The target is a phage transcriptional regulator of the RinA family. The site is a largely helical surface where exposed hydrophobic side chains lie among charged and polar ones.

Target sequence: MTIKEIEEQLKRVKKGNDLIQRLQLKYQSLESGLLAGTNQYQTRVTTSKNNNAENKLLETLELRDKIAKQIQAITSERIEVMEMIDQLDEIEEWLVLTMLYVNNLPLAQIYREMKISKVNVYRIRKQALDHLAGMVNAD

Starting binder, a 116-residue nanobody: QLQLVESGGGLVQAGGSLRLSCTASGSAYLMGWFRQGPGKEREFVAVINSSGSKTYYVDSVKGRFTISRDNAKNTLYLQMNSLKSEDTAVYYCAAVEQTGNGRFYWGKGTRVTVSS

The predicted pose of the binder on its target:
């Protein structure tokens, strides 16, 4: 993989951190609606005029399953990135990439919370990407 | 959701030692310790990766504090030696779930007071 491809994978994982929370909330909301709709469906199952409610229940199940697959895909790529970052020998390189991309911490927070200078964060990030590209290309 | 419970805080004289523990309800990728002193913002103390092979410390505690973990017990430790009055704080356990949304989960904290 090139440095650009590694950067793109890291950025996808960072984006996924924000997205997965929203997907998990949506999944829970659909589960709650399925429970409420299941009770309503049981009450109205004897009426043939309520095909719209049955179709809505089926659409909700399909959406829930689609969201579960999205959550699984984001989680799988996150694990791949975590394993890649763990190959780094340099502790500061591992720390900077983990905090920036896996924990989705902004650079200002890394500087303040981790007591790593802002200039050093950018330099360490660049060194980490160079080392990862060398490891992947070396096979 | 990952749950974290700290213990081991207390009152100790300057120069003394204390060991903090944090038990997690499940597997964590990254675990760490943060602290909040009186009238201060929460600050980083130490982190440890999933295997325990990589650790990082804030400069003010290097050589005095040791972070470790026992993955069989889902437990994180902080051995604090040569304690100073500036180490007085509420110590918080933090962890990133092995699978999940990539944010830290936080414990409720355990109080450490270092008297002179």
């Amino acid at each position: 993989m090139t440095i650009k491809e590694i950067e793109e994978q890291l950025k996808r994982v960072k984006k996924g951190n924000d997205l997965i929370q929203r997907l998990q909330l949506k999944y829970q909301s659909l589960e709650s609606g399925l429970l409420a709709g299941t009770n309503q469906y049981q009450t109205r199952v004897t009426t043939s005029k309520n095909n719209n409610a049955e179709n809505k229940l089926l659409e909700t199940l399909e959406l829930r399953d689609k969201i579960a697959k999205q959550i699984q895909a984001i989680t799988s790529e996150r694990i791949e990135v975590m394993e890649m970052i763990d190959q780094l020998d340099e502790i500061e390189e591992w720390l900077v990439l983990t905090m920036l991309y896996v924990n989705n911490l902004p650079l200002a927070q890394i500087y303040r919370e981790m007591k790593i200078s802002k200039v050093n964060v950018y330099r360490i990030r660049k060194q980490a990407l160079d080392h990862l590209a060398g490891m992947v290309n070396a096979d | 959701q990952l749950q974290l419970v700290e213990s081991g805080g207390g009152l100790v004289q300057a120069g003394g030692s204390l060991r903090l523990s944090c038990t997690a309800s499940g597997s964590a990728y990254l675990m760490g310790w943060f602290r909040q002193g009186p009238g201060k913002e929460r600050e980083f103390v130490a982190v440890i990766n999933s295997s325990g092979s990589k650790t990082y410390y804030v400069d003010s505690v290097k050589g005095r504090f040791t972070i470790s973990r026992d993955n069989a017990k889902n437990t994180l430790y902080l051995q604090m030696n040569s304690l100073k009055s500036e180490d007085t704080a509420v110590y918080y356990c933090a962890a990133v779930e092995q699978t999940g949304n990539g944010r830290f989960y936080w414990g409720k904290g355990t109080r450490v007071t270092v008297s002179s």

Every structure and binding outcome here comes from computation rather than measurement. Numbering is sequential along each chain, with no antibody scheme. Each step alters the parent, meaning the best binder so far.

Binder Tyr56 rests on target Ile91 and Leu95, while Gly102, in the binder's CDR3 loop, only grazes the site. Would Y56L with G102T make a stronger or a weaker candidate?

Result: Neither; predicted binding is equivalent, so the parent stays. In a shifted pose, Leu56 keeps target Ile91 but loses Leu95, and Thr102 meets target Asn103 and Asn104. Gains and losses may cancel.

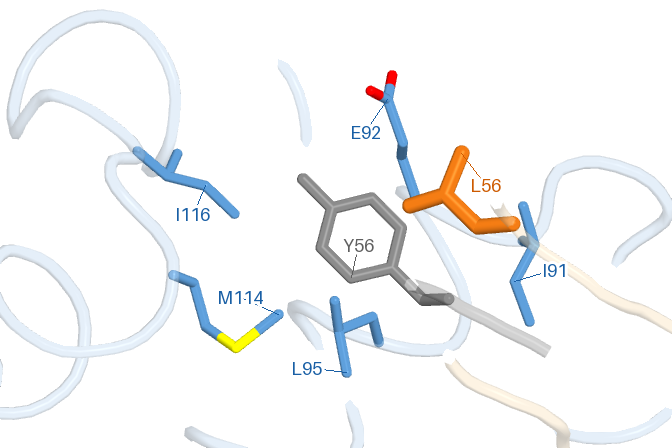
Y56L near target Ile91 and Leu95, with the old side chain gray, the new orange and target residues blue. These views use one predicted model apiece and draw its polar contacts as dashes; the discussion ignores those that don't recur across predictions.

Is Y56E with F104V better, worse or the same, given that Tyr56 contacts target Ile91 and Leu95, and Phe104 contacts target Met99 and Asn103?

Result: Worse, by prediction, with no reliable placement on the target. Removing both rings probably sacrifices hydrophobic contact.

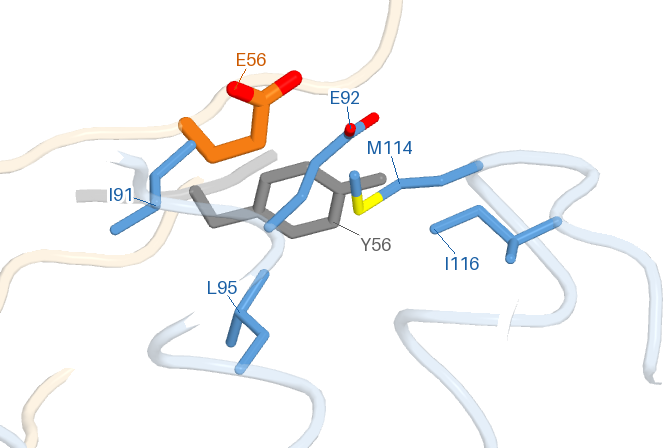
Y56E beside target Ile91, Glu92 and Leu95.

In CDR3, Gln98 brushes target Ile79 and Met82, and Thr99 lies against target Thr75. Would Q98F with T99V hurt the binder's grip?

Result: No, predicted binding improves greatly, and this becomes the parent. Phe98 makes a backbone hydrogen bond to target Arg78, Val99 keeps the Thr75 contact, and binder Asn101 reaches target Asn17 and Gln21. The loop may sit better, though neither substitution can take sole credit.

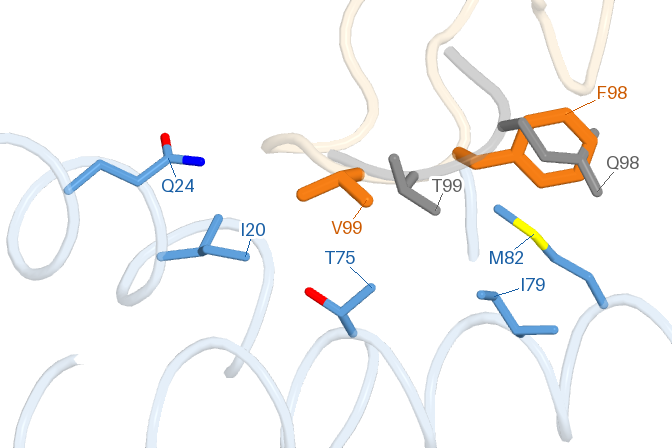
Q98F and T99V near target Thr75, Ile79 and Met82.

Would T55I, at a binder position that only skims target Ile91, make a stronger or a weaker candidate?

Result: Stronger, the prediction suggests, and it is carried forward. Ile55 still hardly meets the target, so its own contacts do not explain the gain. Among changes elsewhere, binder Phe44 gains a backbone hydrogen bond with target Glu113.

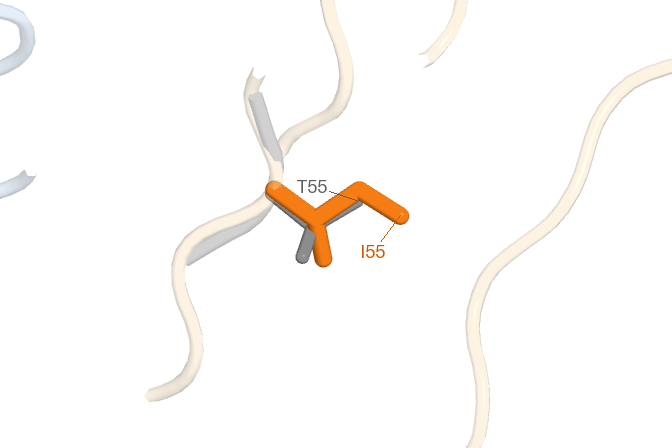
T55I, with no target residue close enough to draw.

Binder Phe104 now sits against target Met99, Asn103 and Leu105. How does F104K compare with the parent?

Result: Worse in predicted binding, so the parent stays. Lys104 forms a salt bridge with target Glu113, but this apparently does not repay the loss of the ring's packing and binder Phe44's backbone bond.

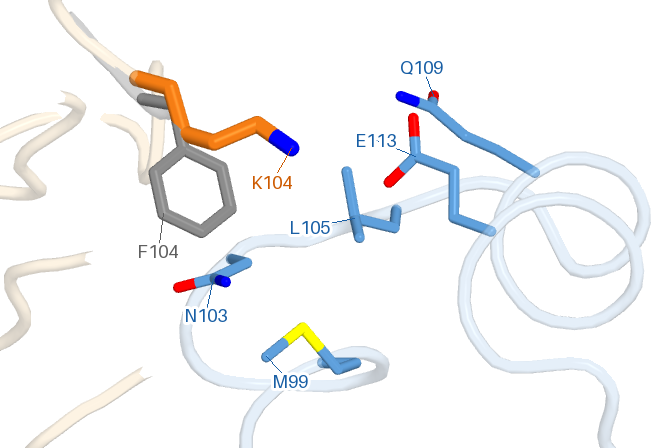
F104K among target Met99, Asn103, Leu105 and Glu113.

Would the grip suffer if F104K replaces that same ring while V99T restores threonine against target Thr75?

Result: No, modelled binding improves, and both substitutions are kept. Lys104 again pairs with target Glu113, and Thr99 touches Thr75. Only binder position 99 differs from the previous step, so threonine is favored over valine alongside Lys104. Binder Phe44's backbone bond is not lost this time, which may help.

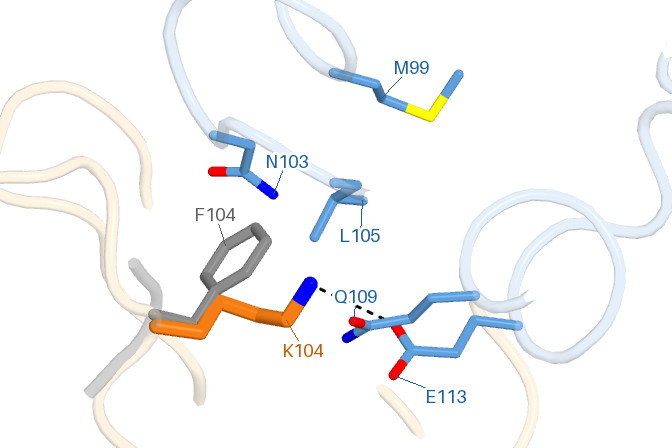
F104K with target Met99, Gln109 and Glu113.

Binder Lys54 lies against target Asp86, Ile91 and Trp94 and hydrogen-bonds to the backbone of Leu88. Is K54N a stronger or a weaker candidate?

Result: Far weaker, by prediction, and no dependable complex emerges. Asparagine probably lacks the reach and positive charge that suit this acidic spot.

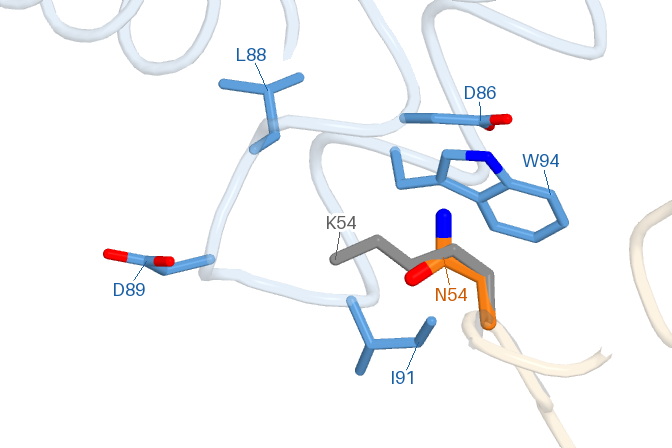
K54N overlaid on the parent's pose, near target Asp86, Leu88 and Trp94.

Binder Val96 grazes target Arg78, Val102 and Asn103, while binder Arg103 has no consistent partner. Is V96Y with R103L better, worse or the same?

Result: Far worse, as computed. Tyr96 meets target Asn103 and Leu105, and Leu103 skims target Gln21, but binder Tyr29, Leu30 and Phe44 each lose packing. The larger ring may displace them, though its effect is not isolated.

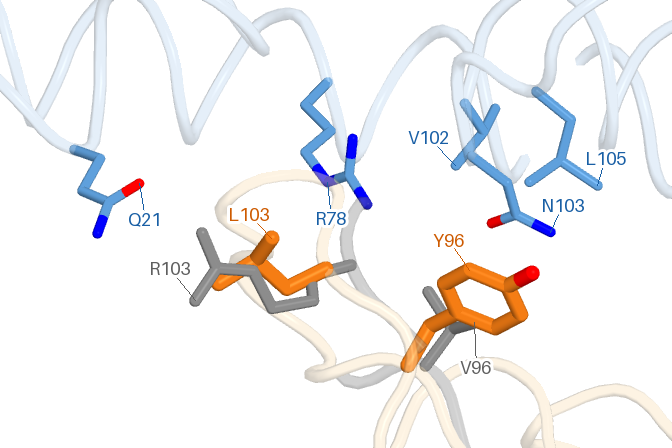
V96Y and R103L near target Gln21, Asn103 and Leu105.

Binder Tyr56 covers target Ile91 and Leu95, and Glu97 bonds through its backbone to target Arg78. Would Y56F with E97L loosen the grip?

Result: No, binding is expected to hold steady, and the parent stays. Phe56 keeps its partners and adds target Met114, while Leu97 keeps the backbone bond. The ring at 56 and the backbone at 97 seem to be what count.

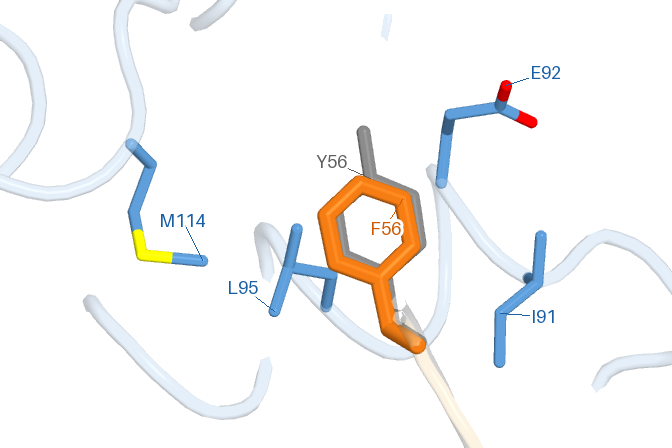
Y56F beside target Ile91, Leu95 and Met114.

Binder Tyr29 contacts target Met82 and Val102 and hydrogen-bonds to Asp86, while Phe98's backbone bonds to target Arg78. Would Y29N with F98G strengthen or weaken the candidate?

Result: It is predicted to be much weaker, with no trustworthy bound arrangement. Lost aromatic packing and a floppier CDR3 could both contribute.

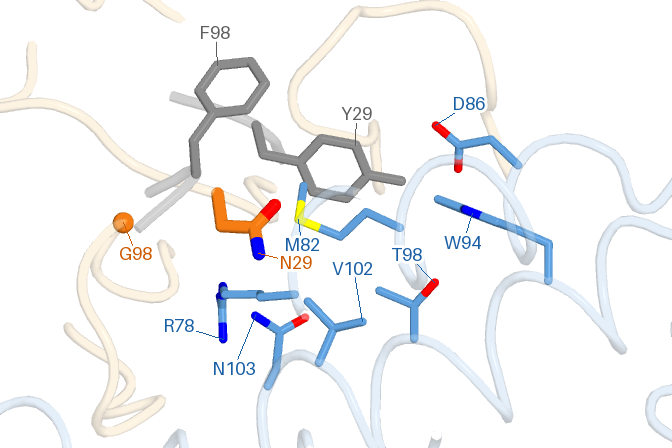
Y29N and F98G near target Arg78, Met82 and Asp86.

How does Y56H with G100Y fare, replacing the ring on target Ile91 and Leu95 and a glycine that brushes target Asn17, Ile20 and Arg78?

Result: Far worse in the prediction, which cannot place the binder reliably. Histidine may be too polar for that patch, or tyrosine too large for the loop.

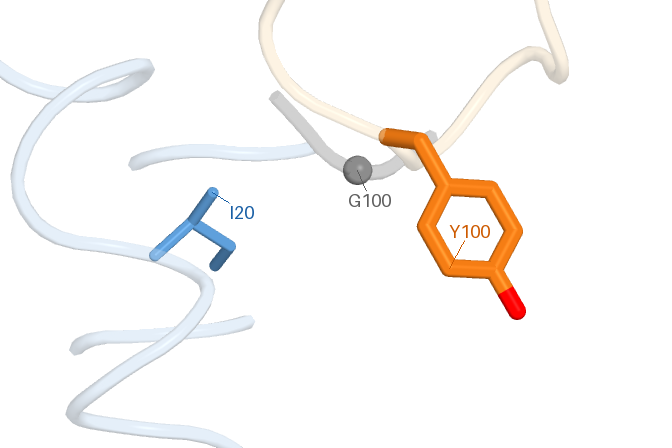
G100Y overlaid on the parent's pose, near target Ile20.

Binder Val47 rests on target Trp94, and Val96 lightly touches target Arg78, Val102 and Asn103. Would V47Y with V96H hurt the grip?

Result: Yes, predicted binding weakens sharply. Tyr47 meets target Leu95 and hydrogen-bonds to Glu113, and His96 bonds to target Asn103. Yet position 47 leaves Trp94, and binder Tyr29, Leu30 and Phe44 shift or lose contacts, suggesting that added bulk disturbs the fit.

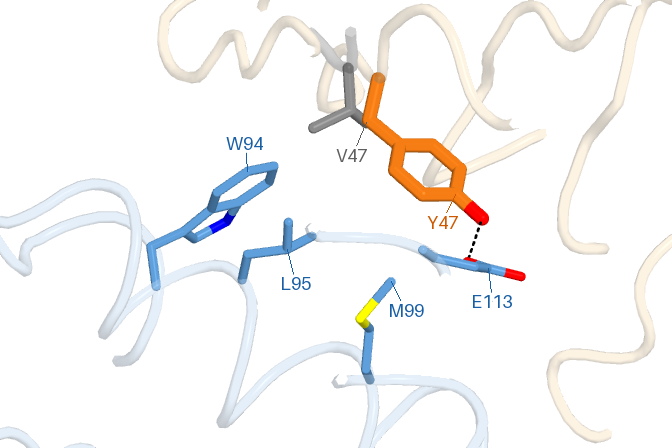
V47Y among target Trp94, Leu95 and Glu113.

Binder Gly102 makes only glancing contact with target Arg78, Val102 and Asn103. Is G102D a stronger or a weaker candidate?

Result: Much weaker, as modelled. Asp102 touches target Asn17, Asn103 and Asn104 but sits near target Asp18, and binder Lys104 loses its salt bridge. Repulsion between like charges is a plausible cause.

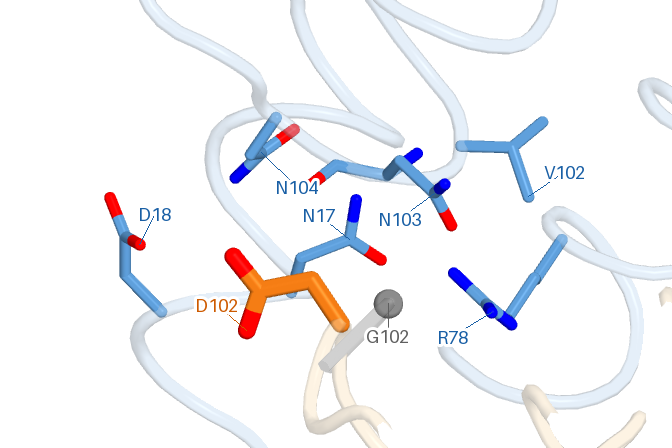
G102D near target Asn17, Asp18 and Asn103.

Is K54I better, worse or the same, putting a hydrophobic side chain where lysine meets target Asp86, Leu88, Ile91 and Trp94?

Result: Far worse, by prediction, with no convincing docked position. Taken with K54N, this suggests the spot needs lysine's combination of length and charged tip.

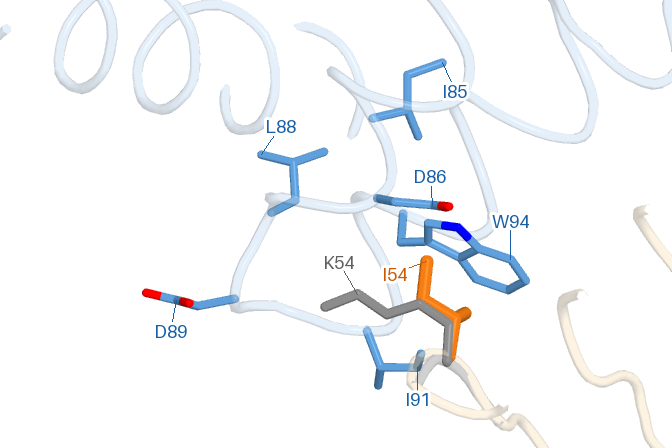
K54I overlaid on the parent's pose, near target Asp86, Asp89 and Trp94.

Binder Tyr29 spans target Met82, Asp86 and Val102, whereas binder Arg103 holds no lasting contact. Would Y29Q with R103S cost any grip?

Result: Yes, computed binding falls steeply, and the binder's placement is uncertain. Losing the tyrosine's packing seems the likelier cause, but Arg103 may matter indirectly.

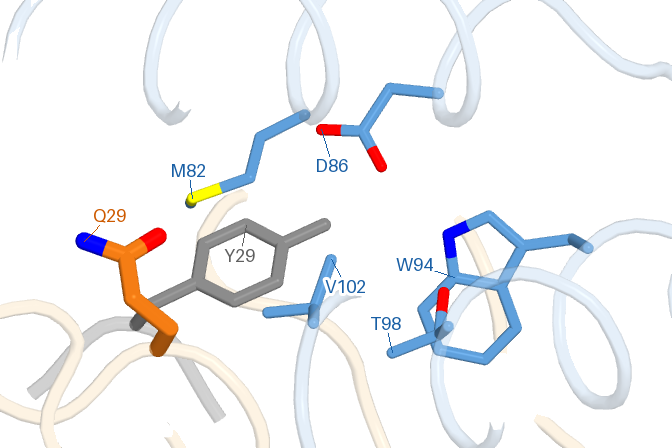
Y29Q beside target Met82, Asp86 and Val102.

Binder Phe98 engages target Arg78 through its backbone. Would F98L make a stronger or a weaker candidate?

Result: Far weaker, the prediction indicates. Leu98 settles against target Met82, but the backbone bonds from binder positions 97 and 98 to Arg78 disappear. Phenylalanine may hold the loop in the shape those bonds need.

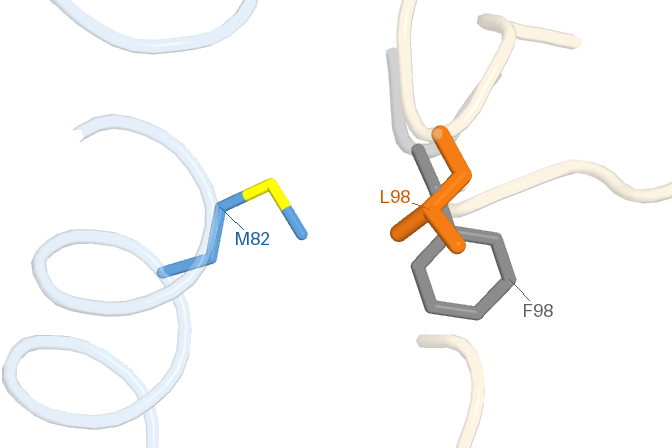
F98L beside target Met82.

The best design overall carries T55I, Q98F and F104K, with position 99 back at threonine. It is predicted to bind far better than the start, through a confidently modelled interface.

Final sequence: QLQLVESGGGLVQAGGSLRLSCTASGSAYLMGWFRQGPGKEREFVAVINSSGSKIYYVDSVKGRFTISRDNAKNTLYLQMNSLKSEDTAVYYCAAVEFTGNGRKYWGKGTRVTVSS

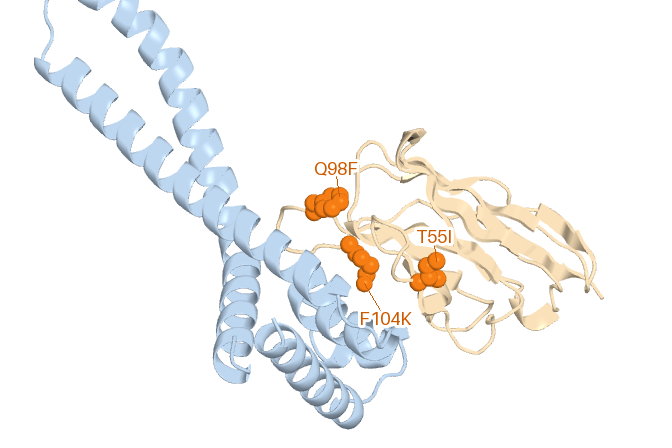
The final complex, with the target pale blue, the binder pale orange and side chains that differ from the start as orange spheres.

Against this target, the predictions favor hydrophobic cover with well-placed polar bonds. On the binder, that means Tyr29 across target Met82, Asp86 and Val102; Leu30 and a compact Val47 on target Trp94; and tyrosine or phenylalanine at 56 over target Ile91 and Leu95, though the evidence here comes from contacts and paired substitutions. Single substitutions make a firmer case for the long, positive Lys54 near target Asp86, for Ile55, and for Phe98, whose backbone meets target Arg78. Lys104 opposite target Glu113 is favored with binder Thr99, but not with Val99.

The predictions discourage shortening binder Lys54, placing an acid at 102 near target Asp18 and, less certainly, adding bulk at binder positions 47, 96 or 100. New contacts appear to be worth little when they unsettle those already in place.